The target is a DUF493 domain-containing protein from Xanthomonadales.

Target sequence: MSAETGTDGESAQGLVFPSNHVLIAMGPADDEFRAGLLAALEQAGARRTEAAIDHRYSRTGRYQSVHVEVYVESREELEALYAVIKAHPGVVYRL

Starting nanobody, numbered sequentially along the chain: EVQLVESGGGLVQAGGSLRLSCVASGINISNNFLAWYRQPPGNERDWVATIVGGQTSYADSVKGRFTVSRDNAKNTLYLQMNSLEPEDTATYYCWDLMEEIWGQGTLVTVSS

Backbone model:
């Protein structure tokens, strides 16, 4: 069964808006995945902060996590960016 | 020494609630891809829920009843399970994609 992103996952910390938020996406460990994800977020209007884009590889190097800090003014804006990540080719949600 | 240790399983009546915990040691989980899976008796391990960054996702069978969350200060992943049904009986495992490791599991039994 497919997953839905409609359930908000900020359960351990209440979010106050506006705020900076680190978006995290997992996918294949190649540069093209990372570049494509960044382009998709920019096309969707993401307002990146001055923080450097960061990425880390999984223990065996099969996957990477890409970390993008953005400034958001509302929950709706944040959820729209999550939807962009979920729709991006290669993003991993489960084994 | 990286470990994930689940706890909070037990016997509960249908309609009841449980909260599972997965305590991580040897790593900081605050930005990791974390998931809950479950293995019903005699069946394969099934995906339940994922949390990564601020995103959560759920299997259709648990949507609206289960909530995954993370407490970064305690380095702990949680699964709040409400409105439990006998079909939720399984061993529940947490999983970390970045470390590519599983916990040992915690048994949940839901009686009718």
């Amino acid at each position: 069964m497919s997953a839905e992103t409609g359930t908000d996952g900020e359960s351990a910390q209440g979010l106050v808006f506006p705020s900076n938020h680190v978006l995290i996406a997992m996918g294949p460990a190649d540069d093209e995945f990372r570049a494509g994800l960044l382009a998709a977020l920019e096309q969707a209007g993401a307002r990146r902060t001055e923080a450097a884009i960061d990425h880390r590889y999984s223990r065996t190097g099969r996957y990477q996590s890409v970390h993008v800090e953005v400034y958001v003014e509302s929950r709706e804006e944040l959820e729209a960016l999550y939807a962009v990540i979920k729709a991006h080719p290669g993003v991993v949600y489960r084994l | 020494e990286v470990q994930l240790v689940e706890s909070g399983g037990g016997l509960v009546q249908a309609g009841g609630s449980l909260r599972l915990s997965c305590v991580a040691s040897g790593i900081n989980i605050s930005n990791n891809f974390l998931a809950w899976y479950r293995q019903p008796p005699g069946n394969e391990r099934d995906w339940v829920a994922t949390i990564v960054g601020g995103q959560t996702s759920y299997a259709d069978s648990v949507k609206g009843r289960f909530t995954v969350s993370r407490d970064n200060a305690k380095n702990t992943l949680y699964l709040q399970m409400n409105s439990l049904e006998p079909e939720d009986t399984a061993t529940y495992y947490c999983w970390d994609l970045m470390e590519e490791i599983w916990g040992q599991g915690t048994l949940v039994t839901v009686s009718s």

The structures and binding effects described here, however plausible, were computed and not measured.

## Round 1: T50D

Swapping T50D in the binder's CDR2 reduced predicted binding. Threonine had rested against the target's Y93 and hydrogen-bonded to its backbone, whereas aspartate hardly reached it. The binder shifted and its E99 gained a salt bridge to target R59, which apparently did not make up for the loss. The starting design remained the running best.

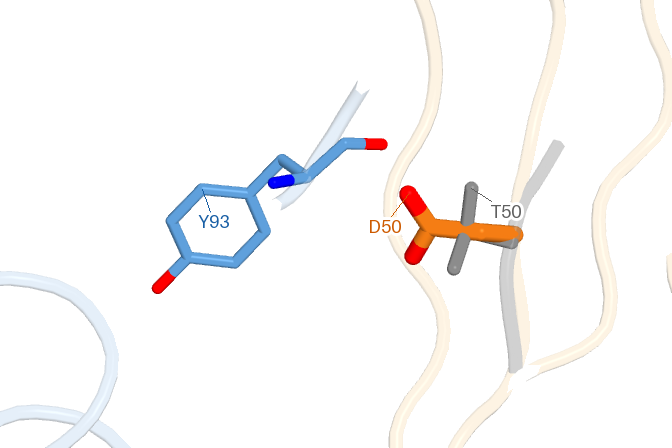
T50D beside target Y93, with the old side chain in gray, the new one in orange and target residues in blue. These views use one predicted model apiece and draw its polar contacts as dashes; the discussion ignores those that don't recur across predictions.

## Round 2: L97E

L97E, in CDR3, left predicted affinity about unchanged. Leucine had lain against the target's M26 and Y63, and glutamate kept only M26. Binder E100 also lost its hydrogen bond to target S58, so the contacts alone would have suggested a cost. The swap was not kept.

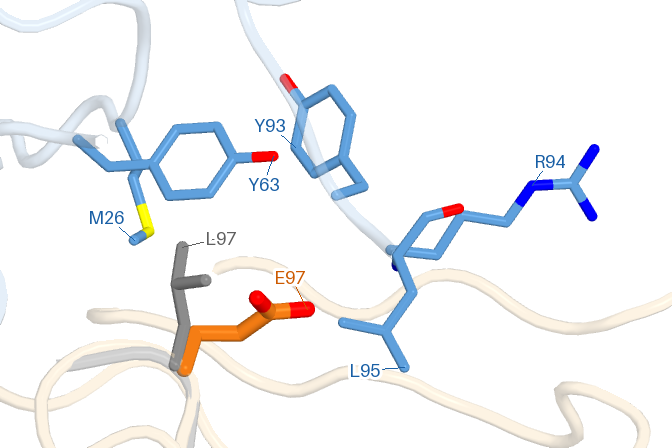
L97E near target M26, Y63 and Y93 to L95.

## Round 3: F33W and Y58V

Together, F33W in CDR1 and Y58V in CDR2 were predicted to be tolerated. Tryptophan preserved phenylalanine's contacts with target M26, V92 and Y93, reached R94 and hydrogen-bonded to the V92 backbone. At binder position 58, valine gave up only a faint touch on target E4. There seemed to be room for a larger ring at 33, but the pair brought no net gain and was dropped.

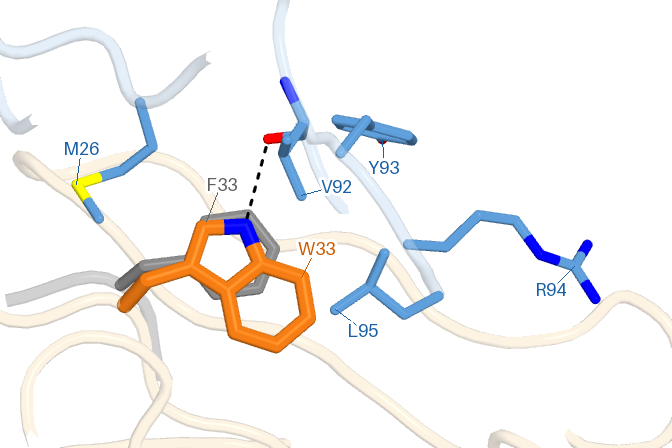
F33W with target M26 and V92 to L95.

## Round 4: M98A and E100D

With M98A and E100D in CDR3, predicted affinity fell sharply, and the binder could no longer be placed reliably on the target. M98 had contacted target M26, R56, Y57, S58 and S65, and paired its backbone with R59. E100 had hydrogen-bonded to target S58, R59 and T60. Shortening both side chains probably undid an anchor, though the blame could not be divided. Both original residues stayed.

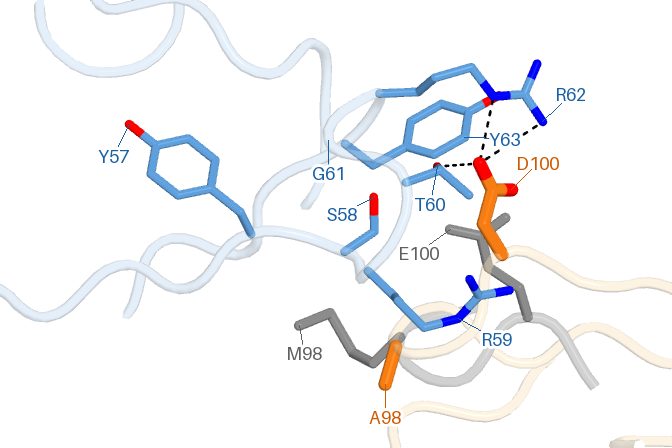
M98A and E100D beside the target segment from Y57 to Y63.

## Round 5: T56I

Predicted binding was essentially unchanged by T56I in CDR2. Threonine had skimmed target E4, T7 and G9, while isoleucine settled against T5. This polar, glycine-rich stretch near the target's N-terminus probably offered a hydrophobic side chain little to grip, and the swap was left behind.

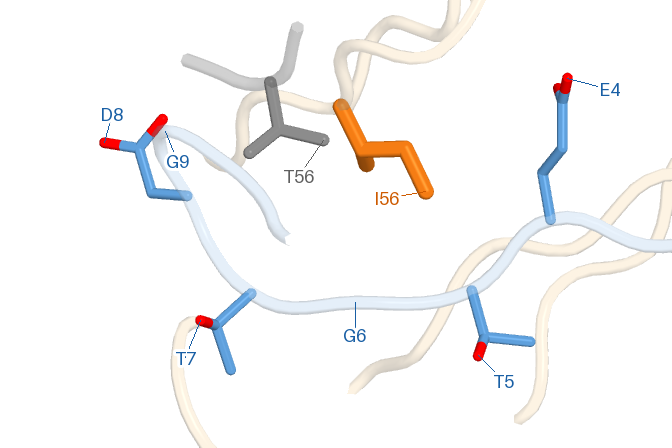
T56I along target residues E4 to G9.

## Round 6: N32D and G54A

A design carrying N32D in CDR1 and G54A in CDR2 scored level with the running best. Aspartate turned a hydrogen bond with target R56 into a salt bridge, and alanine, like glycine, only grazed target Y82. Exposed charge pairs often gain little because water competes for them, which may have applied here. Neither swap was retained.

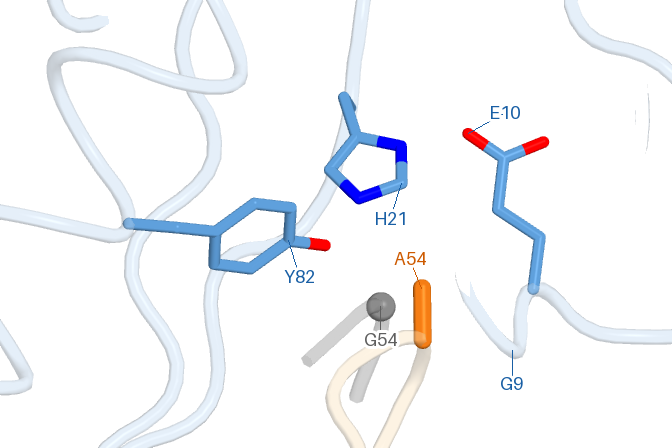
G54A near target G9, E10, H21 and Y82.

## Round 7: G54L and L97V

G54L in CDR2 and L97V in CDR3 made little difference to predicted affinity. Leucine reached target L15 and Y82, while valine held on to M26 and traded Y63 for L95. As the binder repositioned, its Q55 and S57 engaged target Y93, but its F33 left V92. Gains and losses may have cancelled, and the starting design stayed in place.

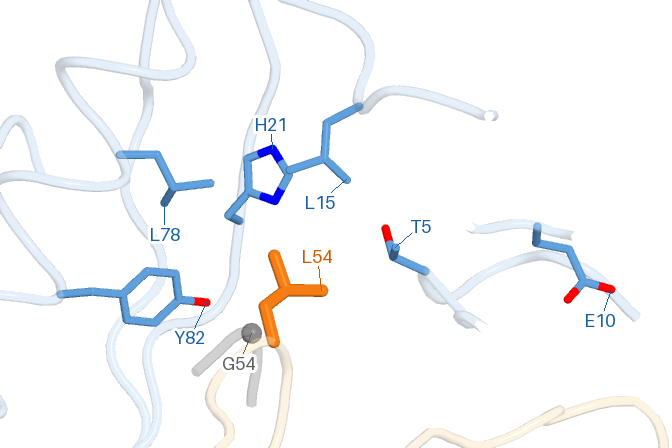
G54L among target residues including L15, H21, L78 and Y82.

## Round 8: S57K

S57K, in CDR2, produced a far better predicted binder. Serine had only brushed target K86 and Y93, but lysine lay against Y93, a contact suited to its long hydrocarbon stem. The binder moved so that its V52 and Q55 also met Y93, with Q55 forming a hydrogen bond. Since Q55 had done the same in round 7 without net benefit, the lysine and the fuller enclosure of the tyrosine were the likelier explanation. This became the running best.

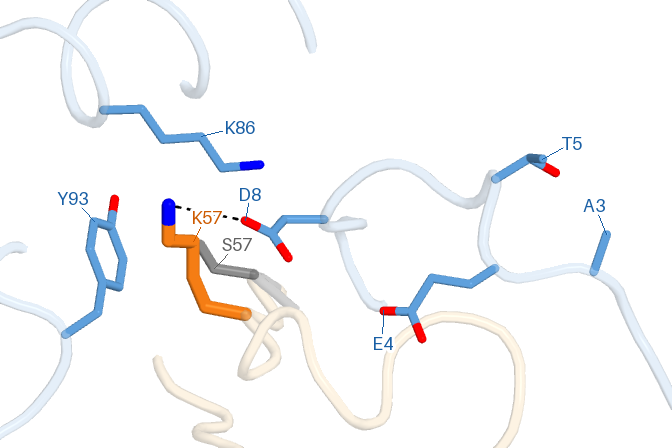
S57K with target K86, Y93 and nearby N-terminal residues.

## Round 9: G53N

Adding G53N to CDR2 was predicted to be severely damaging. Glycine had scarcely met target I24, whereas asparagine hydrogen-bonded to its backbone and touched both I24 and Y82. However, the binder shifted and its Q55 lost hold of target Y93. The new side chain may have pushed the loop out of a more valuable arrangement, so glycine stayed.

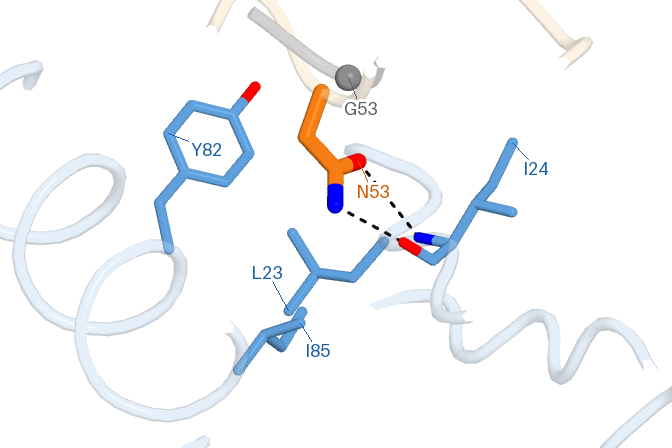
G53N near target L23, I24, Y82 and I85, with the old binder superimposed on the new pose.

## Round 10: F33Y and L97Y

Two tyrosines, F33Y in CDR1 and L97Y in CDR3, left predicted binding much as it was. Y33 exchanged target V92 and Y93 for I24 and A25, staying on M26 and hydrogen-bonding to its backbone. Y97 also kept M26, traded Y63 for R94 and L95, and bonded to the target's Y93 backbone. Binder M98 lost M26, so the rings seemed mainly to redistribute contacts. The pair was set aside.

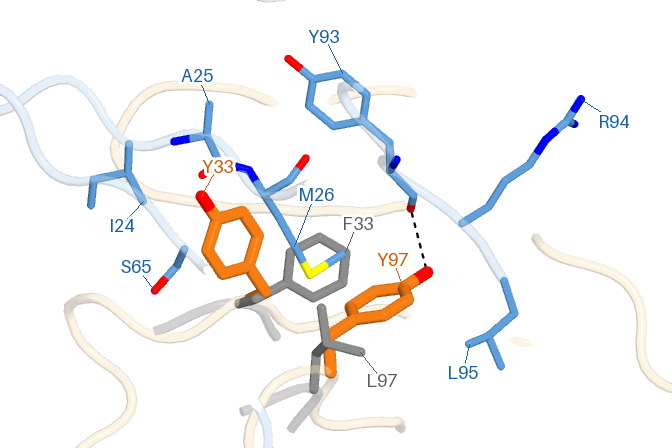
F33Y and L97Y around target I24 to M26, S65 and Y93 to L95.

## Round 11: G54D

G54D in CDR2 was predicted to be tolerated, without any gain. Glycine's backbone hydrogen bond to target S11 gave way to a bond between aspartate and target H21 as the binder adjusted. One polar link apparently stood in for another, and the swap was not carried forward.

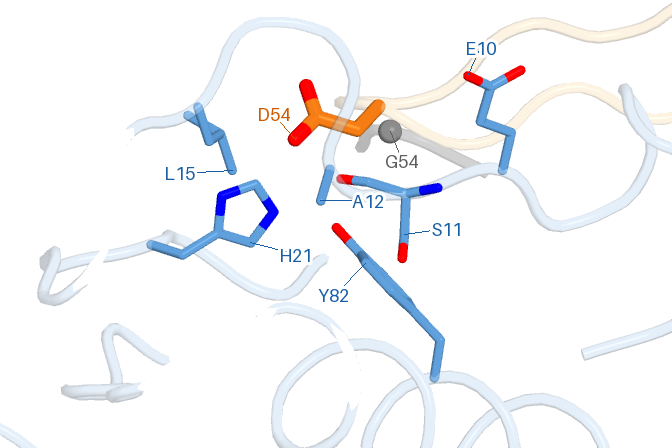
G54D near target E10, S11, H21 and Y82.

## Round 12: F33G and Q55G

Predicted affinity fell with F33G in CDR1 and Q55G in CDR2. Position 33 lost target V92 and Y93 and kept just a trace of contact with M26. Glutamine had touched target Y82 and Y93 and hydrogen-bonded to Y93 and the I24 backbone, but glycine merely grazed Y82. The binder shifted, and its L97 left target Y63. Either missing side chain could have been responsible, and the pair was discarded.

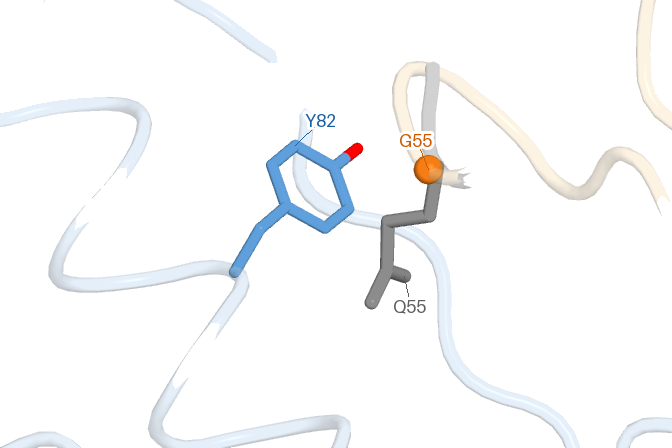
Q55G beside target Y82, with the old binder overlaid on the new pose.

## Round 13: L97E

L97E in CDR3, this time alongside K57, scored below the running best. Glutamate again kept target M26 and lost Y63, but now also reached R94 and L95, hydrogen-bonding to the L95 backbone. Binder E100 lost close contact with target S58. The contacts did not clearly explain why a previously neutral swap carried a cost here. Leucine stayed.

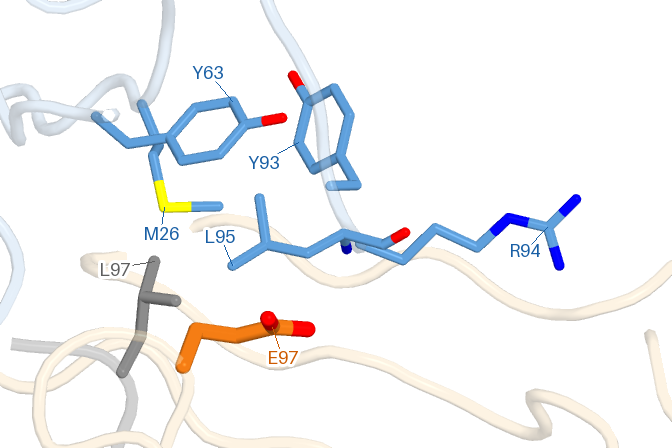
L97E with target M26, Y63, R94 and L95.

## Round 14: Q55S

Q55S, alone in CDR2, gave a poorer predicted binder. Serine lost glutamine's hydrogen bonds to target I24 and Y93 and its contact with Y82, only skimming G9, E10 and Y93 after the binder moved. It was probably too short to span the two tyrosines, and it was not kept.

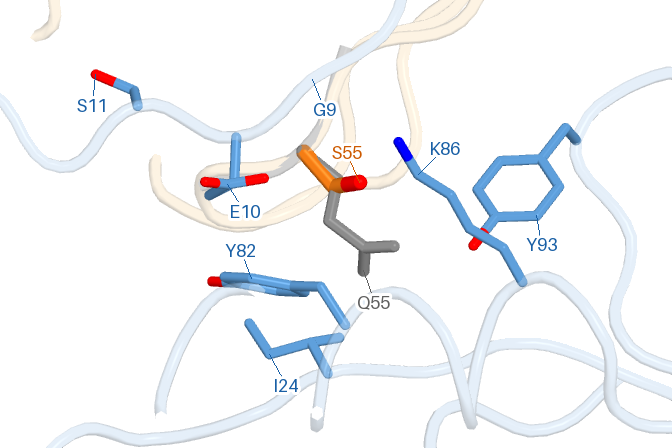
Q55S among target G9, E10, I24, Y82 and Y93.

## Round 15: Q55I and L97M

Predicted affinity rose with Q55I in CDR2 and L97M in CDR3. In a shifted pose, isoleucine gave up glutamine's hydrogen bonds but nestled between target Y93 and the helix residues Y82, I85 and K86. Methionine retained target M26 and Y63 and added V92. Filling these largely nonpolar sites plausibly outweighed the lost bonds, although neither swap was tested alone. Both joined K57 in the new running best.

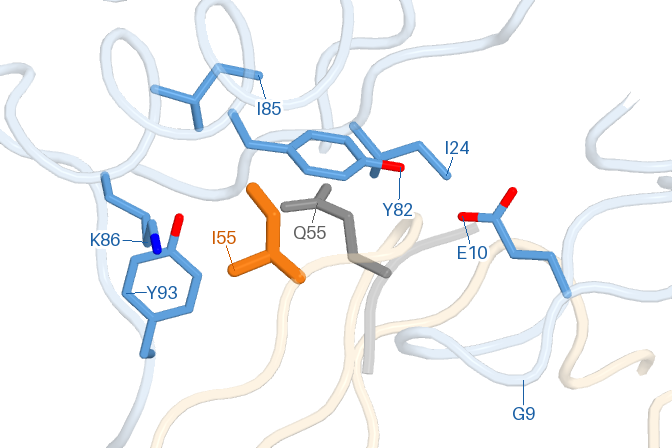
Q55I with target I24, Y82, I85, K86 and Y93.

## Round 16: N28S

N28S in CDR1 had no appreciable effect on predicted binding. Neither asparagine nor serine made lasting contact with the target, consistent with a position outside the interface. The running best was unchanged.

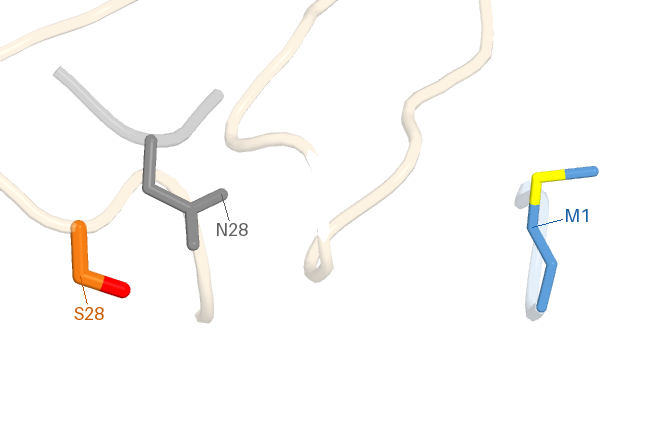
N28S shown with target M1.

## Round 17: F33P

F33P in CDR1 was predicted to be advantageous. Phenylalanine had by then been touching only target M26, and proline contacted both M26 and S65. The binder resettled: its N31 moved from target I24 to R56, M97 gained Y93 and M98 gained Q64, while framework Y37 lost its hydrogen bond and contact with target L95. A compact, rigid residue may have let the loops seat more closely against the target's strands. This became the running best.

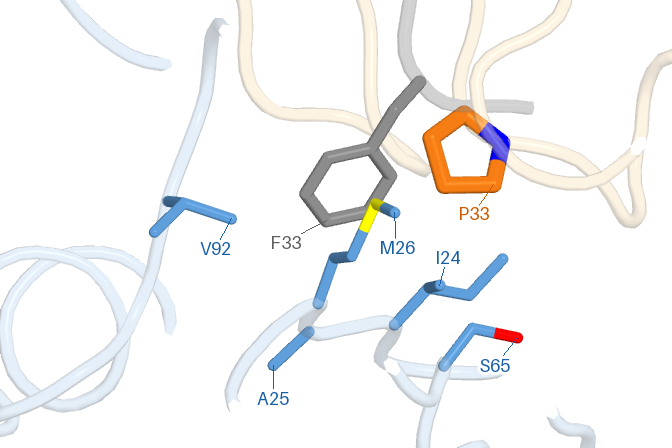
F33P near target I24 to M26, S65 and V92.

## Round 18: N31I and L34M

The CDR1 swaps N31I and L34M scored about even with the running best. Asparagine had leaned on target R56, while isoleucine only brushed I24, R56 and H67. Position 34 stayed clear of the target. After a shift, binder N32 gained a hydrogen bond to target R56 and M98 lost Q64, changes that may have balanced. Neither swap was adopted.

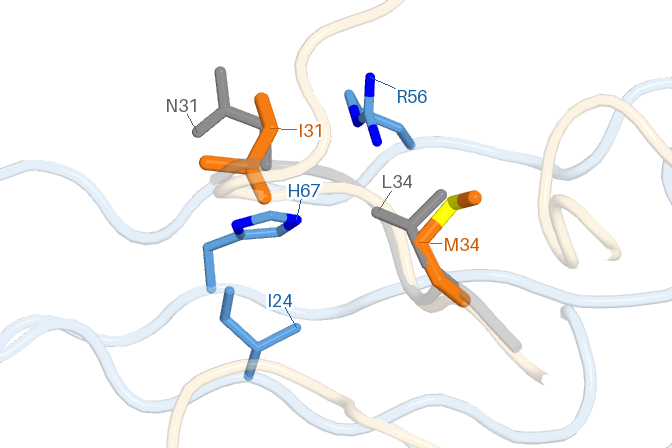
N31I and L34M, shown with target I24, R56 and H67.

## What the predictions favor

The overall best design came from round 17 and carried F33P, Q55I, S57K and L97M. It was a far better predicted binder than the starting nanobody, with a confidently modelled interface.

Final sequence: EVQLVESGGGLVQAGGSLRLSCVASGINISNNPLAWYRQPPGNERDWVATIVGGITKYADSVKGRFTVSRDNAKNTLYLQMNSLEPEDTATYYCWDMMEEIWGQGTLVTVSS

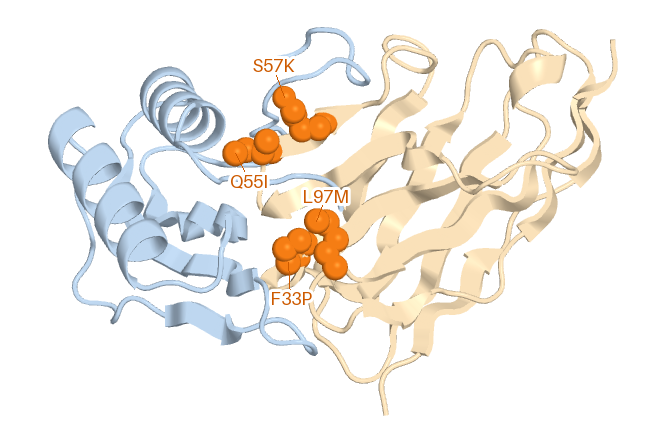
The final complex, with the target in pale blue, the binder in pale orange and side chains that differ from the start as orange spheres.

The predictions favor surrounding target Y93 with CDR2: threonine at 50 to bond to its backbone, valine at 52, and a long side chain such as lysine at 57. Position 55 needs enough bulk to reach from Y93 to the target's Y82 helix, and isoleucine served well in combination with M97.

Around target M26, they favor compact proline at binder position 33 and an uncharged residue such as methionine at 97. Binder M98 and E100 are best preserved, since they hold the target's R56 to T60 segment and shortening both was very costly in the models.

The swaps to avoid are aspartate at binder position 50, asparagine in place of G53, very small residues at 55 and, with K57 present, glutamate at 97. Binder positions 28, 54 and 56 appear permissive, and extra hydrogen bonds or salt bridges alone are no reason to expect tighter binding.